Q: The target is a gamma carbonic anhydrase family protein from the IRL clade: MNVFDKAPVVGKDAFIAPSASVIGDVHIGRGSSIWYGCVMRGDVNNISVGSGTNIQDNSLVHVAKSNLSGKVLPTIIGDNVTVGHSAVLHGCTVEDEAFVGMGATLLDGVVVEKHAMVAAGALVRQNSRIPSRRGLGRQSSKVLEGAHC

The starting minibinder is: QKRQIEEAVEMAERIGTLEVLAAARALVLATKIEERARRDYKEELEALRADPKATKEEIEDLEEEARYFGDVLQYFVDDQLPRAREAIRAALQ

Computed backbone of the complex, before any changes:
């Protein structure tokens, strides 16, 4: 759906559910899926979704108008990412092969590193970094439940 | 899950509807995430238990975290499985 000459670009073999709303400057890579009831709005900046990623039912993906530096940041979701049902991704970066638990909220400037996992229902505060789970990574998304940055 | 799931994905690709393929791929990916998480927590727990500076509370917290994410990932796989099974079964009819 177009917004001011910015139309979504959908890669080969991507599944976009009939009830999903994909609006504006949104790029969805090959083989990715956007499930029922999702809303993706790339209006003030772009949304980029890599290849093989699934964004489960009723999730909201939007872009931030400002960040810590006062600049508008895109929302970047990498390859082979899983975003659980009813998640909110707002002005954040989710790197390849990360897992975002159902009902989680990722606020502006958040970075979820490759292979990292976000707990279901977690609120990840602005500019937090959730480190990779490779090897001895001990960062827990539980630290982010109701805690301050 | 590797060879059997890869074969199921191959079958789904032959059927070719985008929703079927998407469901199968999400299931495969969920299984990979579960296996990696289980391995990583096992390794991290072994390291923490061997650390003379680790407290009992730190070990118990990591054990709880591992159990929590194991449950979360299993729930997600269980949610994806019927979607993929229906797709594959329909293809074999």

A: All structures and binding effects here are predicted by computation, not measured.

Q: In helix 3, the binder's F69 rests against the target's M117, V118 and A119. What does F69→Y do?

A: The variant comes out level with the starting design in the prediction, so F69 stays. Tyrosine keeps M117 and A119 and hydrogen-bonds to the A119 backbone, but loses V118. The gain and loss may cancel.

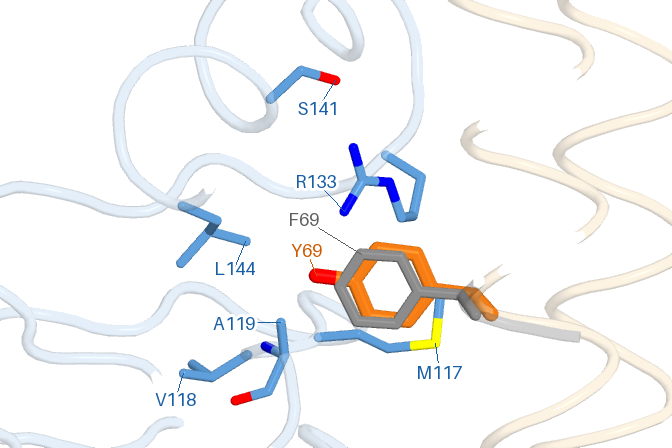
F69→Y near the target's M117, V118 and A119, with the old side chain gray, the new one orange and target residues blue. Only one of the repeated predictions is pictured each time, with dashes for its possible hydrogen bonds; some don't hold up in repeat predictions, and the text doesn't count them.

Q: Further along helix 3, F76 lies against the target's Q56, T82 and F99. What about F76→N?

A: It comes out ahead in the prediction and becomes the baseline. Asparagine keeps only F99. The binder's Q80 and R83 lose their hydrogen bonds to the target's Q56, and Q80 bonds to N54 instead. A small polar residue may suit this partly polar patch, though the contacts alone don't explain the gain.

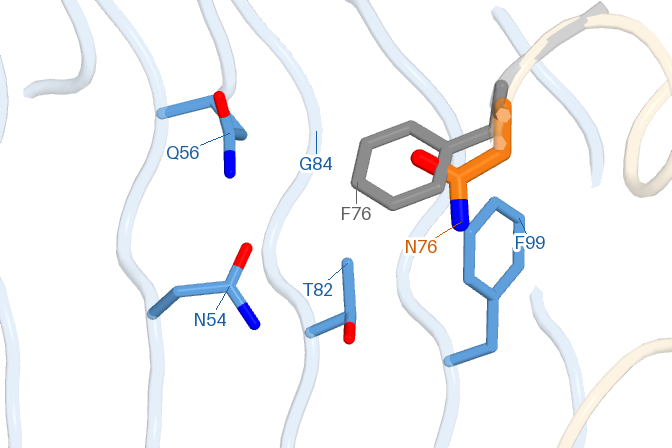
F76→N near the target's N54, Q56, T82 and F99.

Q: In the binder's helix 2, A23 touches the target's W35, and E44 forms a salt bridge with its R133. What happens with A23→R and E44→L together?

A: This variant is more likely to bind, by the model, and both mutations join the baseline. R23 still touches W35, and L44 lies against R133. The binder's D40 and E43 gain salt bridges to the target's R134, while Q80 loses its bond to N54. The new charge pairs may help, but neither mutation can be credited alone.

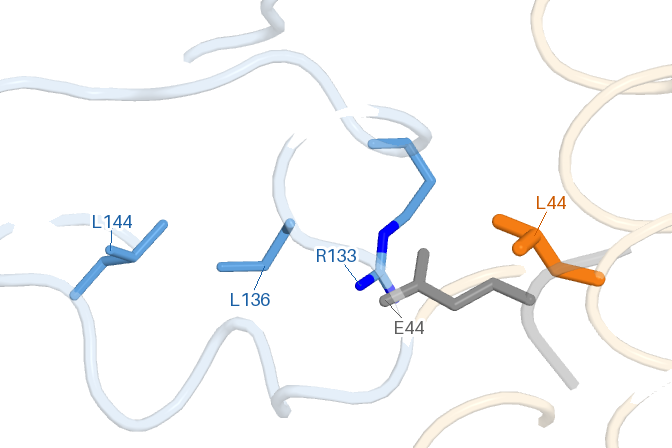
E44→L near the target's R133, L136 and L144.

Q: L18, in helix 2, contacts the target's D13 and F15. How does L18→I fare?

A: The prediction is essentially unchanged, and L18 stays. Isoleucine reaches the same partners, although the binder's E19 nestles less against the target's Y36. Either hydrophobic shape seems to serve.

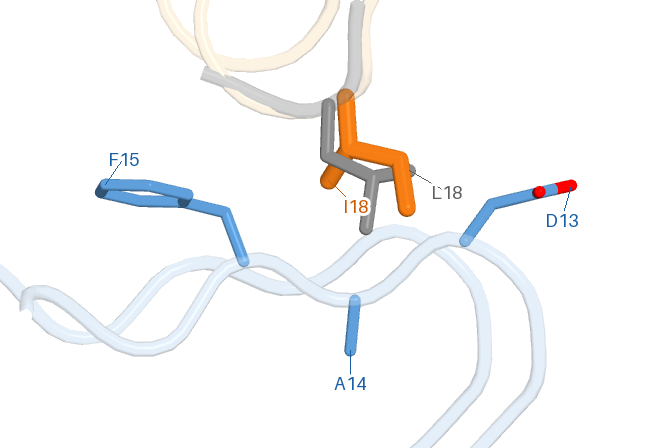
L18→I beside the target's D13, A14 and F15.

Q: Y68, in helix 3, touches the target's A119 and C149 and hydrogen-bonds to the A120 backbone. And Y68→F?

A: It is about as likely to bind as the baseline, by the model, so Y68 remains. Phenylalanine gives up the hydrogen bond but keeps A119 and C149, suggesting the hydroxyl is dispensable.

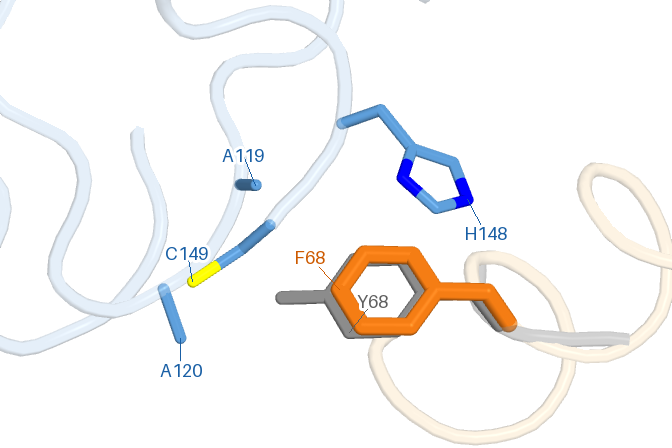
Y68→F near the target's A119, A120 and C149.

Q: A22, in helix 2, sits against the target's F15 and W35. What does A22→W do?

A: It comes out far behind in the prediction and is dropped. Tryptophan additionally reaches the target's S33 and Y36, but the binder's E19 and R23 lose W35, and its Y41 loses M117. The large ring probably crowds a spot where alanine lets the helix lie close.

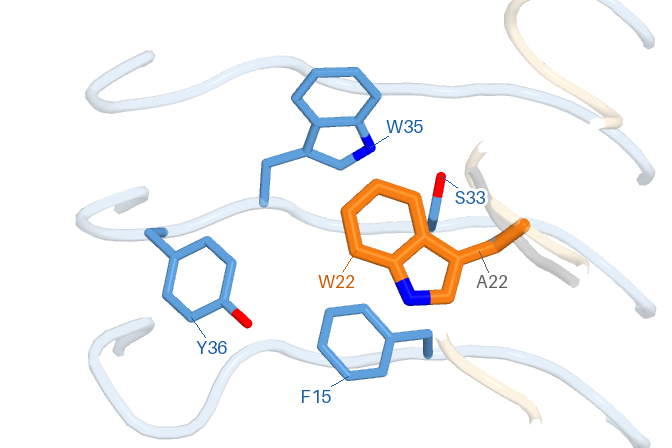
A22→W among the target's F15, S33, W35 and Y36.

Q: L73, in helix 3, leans on the target's F99. What about L73→A?

A: By the model, it is less likely to bind, so leucine stays. Alanine loses F99 and only grazes the target's M117, which the binder's A37 and Y41 no longer touch. Despite new hydrogen bonds elsewhere, the hydrophobic center seems underfilled.

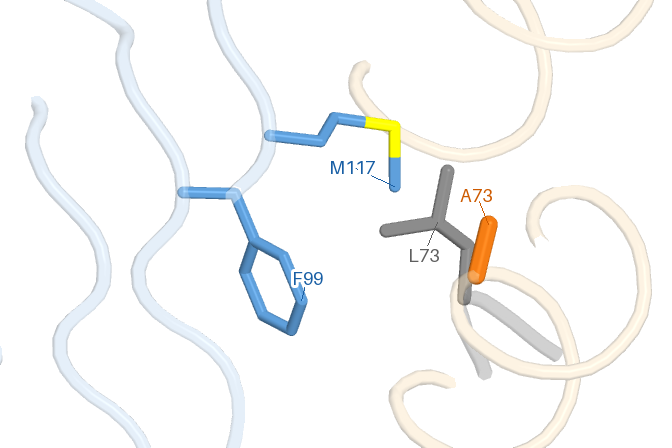
L73→A near the target's F99 and M117.

Q: E19, in helix 2, lies against the target's F15, W35 and Y36, hydrogen-bonding to Y36. Q80, in helix 3, just brushes its Q56 and H85. What follows from E19→D with Q80→N?

A: The pair falls far behind in the prediction and is discarded. The binder cannot be placed reliably, so its contacts are unknown. Aspartate may be too short to reach Y36, but the two effects cannot be separated.

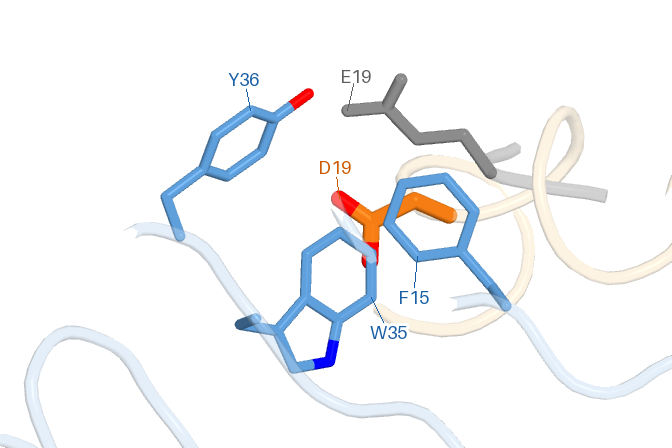
E19→D near the target's F15, W35 and Y36, with the variant laid onto the earlier design's pose.

Q: What about E19→M at that same aromatic patch, with F69→L, where the binder's ring covers the target's M117 and A119?

A: This variant is much less likely to bind, by the model, and neither mutation is kept. Its placement is too uncertain to read contacts from. Removing a hydrogen-bonding carboxylate, an aromatic ring or both could be responsible.

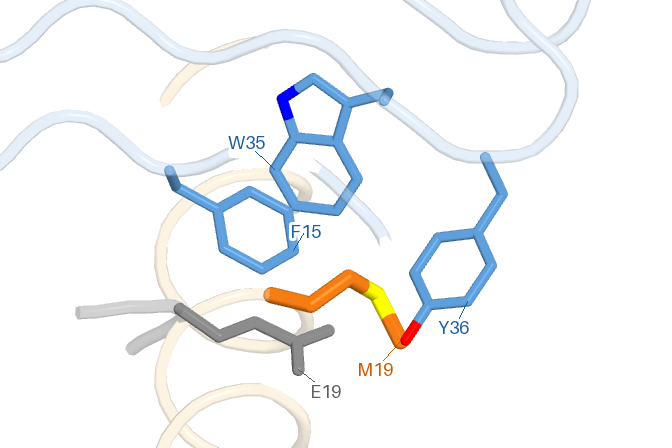
E19→M near the target's F15, W35 and Y36.

Q: E58, in helix 3, forms a salt bridge with the target's R138. How does E58→D do?

A: It ties with the baseline in the prediction, so E58 stays. The shorter aspartate makes no lasting contact, suggesting this bridge contributes little.

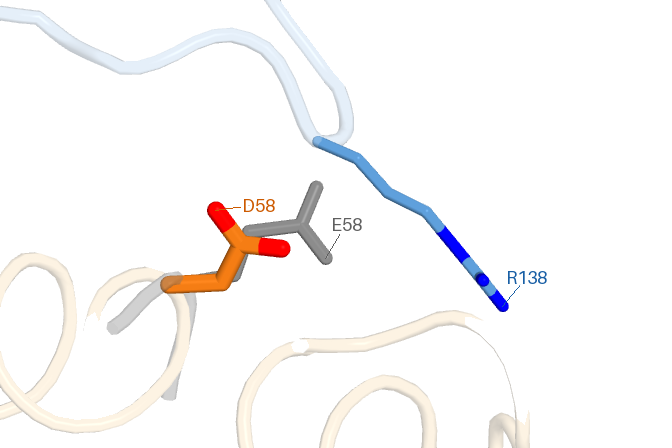
E58→D near the target's R138.

Q: K53, in the binder's loop between helices 2 and 3, hydrogen-bonds to the target's R138 through its backbone. And K53→Y?

A: The model finds little difference, and K53 remains. Tyrosine keeps the backbone bond, which probably explains why the side chain can vary.

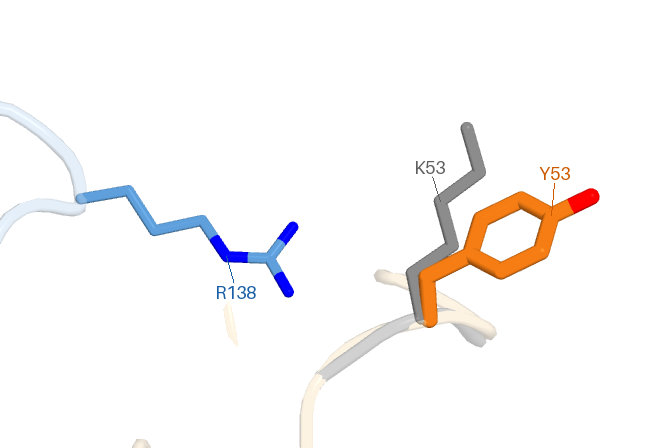
K53→Y near the target's R138.

Q: Y41, in helix 2, touches the target's M117 and R133, while D51, in the loop, pairs with its R138. What do Y41→L and D51→L do together?

A: They come out far behind in the prediction, and the baseline holds. Neither leucine settles against the target, the binder sits differently, and its D40 and E43 lose their bridges to the target's R134. Tyrosine's reach or aspartate's charge may anchor this end, but the variant cannot say which.

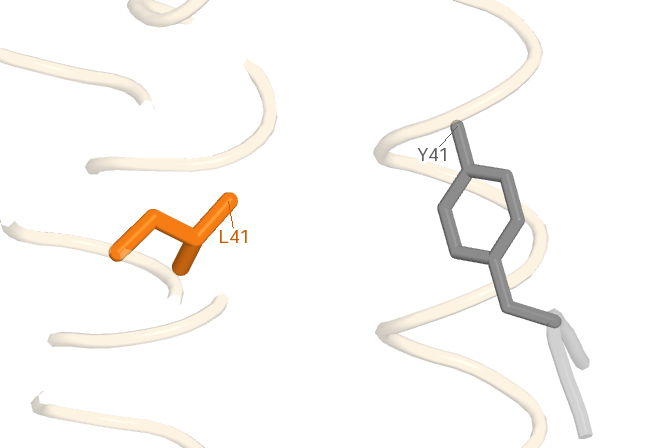
Y41→L with the old binder laid onto the new pose, and no target residue close enough to be drawn.

Q: R83, in helix 3, forms a salt bridge with the target's D57 and a hydrogen bond with its H85. What about R83→E?

A: Binding is much less likely, by the model, so arginine stays. Glutamate holds neither partner and is probably repelled by D57. The binder's E19 and A22 also lose the target's W35, and its N76 loses a hydrogen bond that it makes to Q56 in the current baseline.

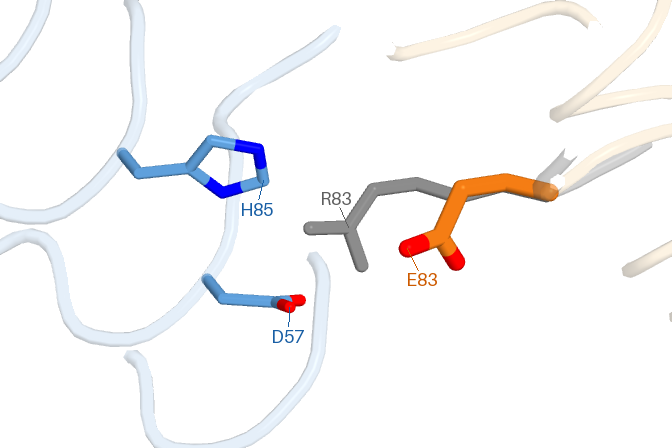
R83→E near the target's D57 and H85.

Q: In helix 3, E65 lies against the target's R133, pairs with its charge and hydrogen-bonds to S141. D79 hydrogen-bonds to the target's H85. What happens with E65→D and D79→E?

A: The variant lands far behind in the prediction and is set aside. The salt bridge and the H85 bond survive, but D65 loses S141 and the close fit against R133. The binder's I33, Y68 and N76 also lose contact or bonding with the target's F99, C149 and Q56, respectively. Length seems to matter at one or both positions, even with charge preserved.

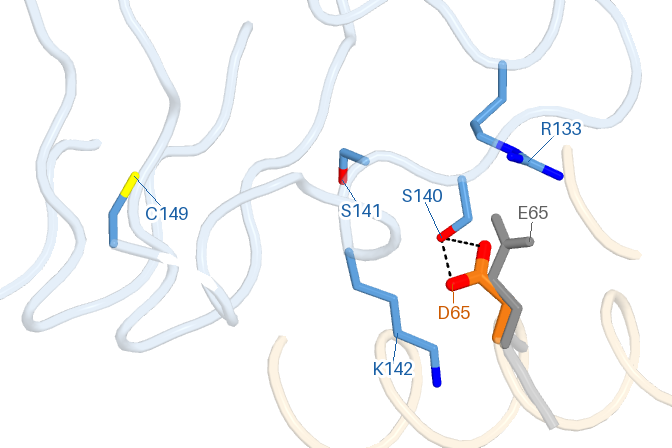
E65→D near the target's R133, S141 and K142.

Q: A26, in helix 2, touches the target's N54. How does A26→N fare?

A: It comes out even in the prediction, so A26 stays. Asparagine keeps N54 and hydrogen-bonds to the target's S33. The binder's R25 gains bonds to the target's D13 and G31 backbones, while its A22 loses F15. The added polar contacts may merely offset that loss and the cost of shedding water.

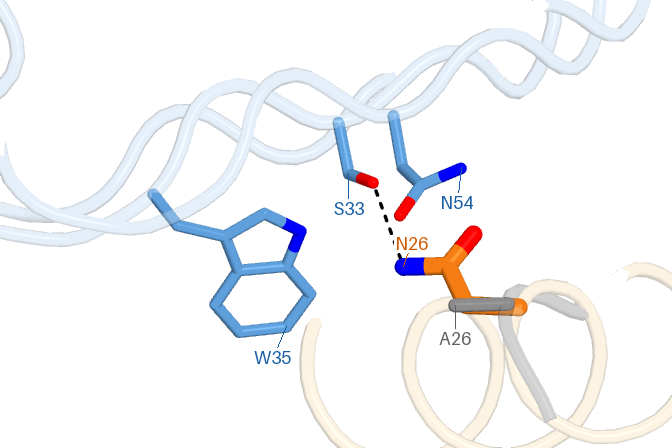
A26→N near the target's S33, W35 and N54.

Q: What does E19→M do alone, where the binder's glutamate touches the target's F15 and W35 and bonds to Y36?

A: The model makes it much less likely to bind, and E19 stays. Methionine keeps F15 and W35 but loses Y36. The binder moves, and its I33, E43 and L44 lose the target's F99, R134 and R133, respectively. The bond to Y36 probably helps position the helix. This mutation could account for the earlier result with F69→L, leaving that leucine's effect unknown.

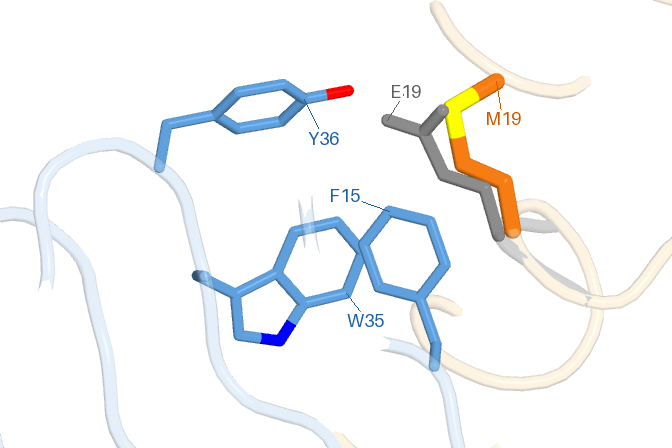
E19→M beside the target's F15, W35 and Y36.

Q: A37, in helix 2, touches the target's M117, and the binder's R83 holds D57 and H85. What about A37→I with R83→H?

A: In the prediction they finish far behind, and neither is adopted. I37 keeps M117, but the binder's Y41 loses it, and H83 finds no stable partner. Histidine is shorter and mostly uncharged, so the missing salt bridge is a plausible cause, though isoleucine's bulk may contribute.

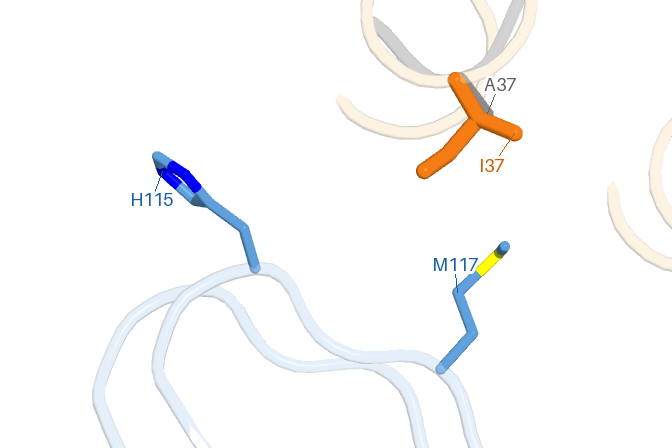
A37→I near the target's H115 and M117.

Q: N76, in helix 3, touches the target's F99 and hydrogen-bonds to its Q56. What does N76→D do alongside R83→N, at the position that holds the target's D57 and H85?

A: This variant is far less likely to bind, by the model, and is not kept. D76 retains both partners, while N83 holds neither. That points toward the loss of arginine, as with the other replacements there, though the new charge at 76 could also hurt.

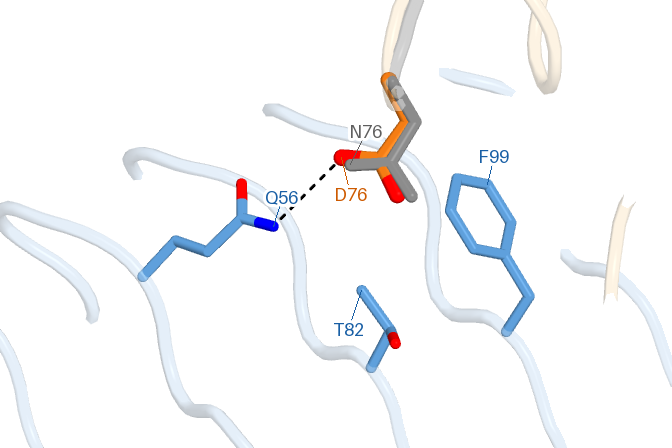
N76→D near the target's Q56, T82 and F99.

Q: Which design is best overall?

A: The one carrying A23→R, E44→L and F76→N comes out far ahead of the start in the prediction, with a confidently modelled interface. Its sequence is: QKRQIEEAVEMAERIGTLEVLARARALVLATKIEERARRDYKELLEALRADPKATKEEIEDLEEEARYFGDVLQYNVDDQLPRAREAIRAALQ

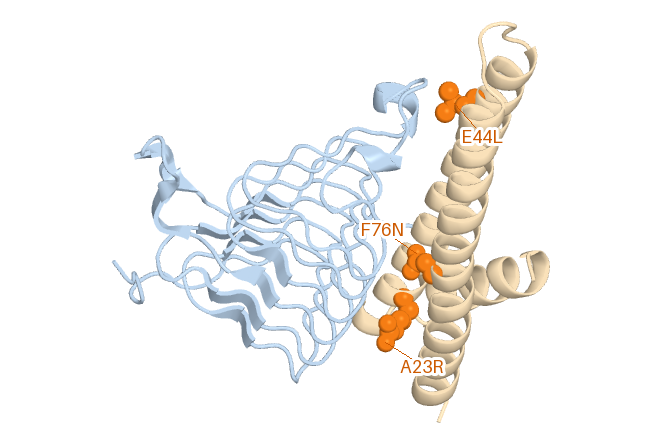
The whole final complex, with the target pale blue, the binder pale orange and side chains that differ from the start as orange spheres.

Q: What does this target want from a binder?

A: The predictions favor a hydrophobic center with well-placed polar contacts around it. At the target's F15, W35 and Y36, they favor glutamate at binder position 19 and a small residue at 22. The target's F99 and M117 suit hydrophobic cover, including leucine at 73 and phenylalanine or tyrosine at 69. Asparagine does better than phenylalanine at 76, near the target's Q56, and arginine at 83 complements its D57 and H85.

The target's basic R133, R134 and R138 are met by the binder's D40, E43, D51 and E65, with Y41 and L44 alongside, although the evidence there comes from paired mutations. Binder positions 18, 26, 53, 58 and 68 tolerate the substitutions tried.

The predictions argue against bulk at 22, trimming 73 to alanine, and replacing E19 or R83. Extra contacts or a conserved charge do not guarantee a better predicted fit.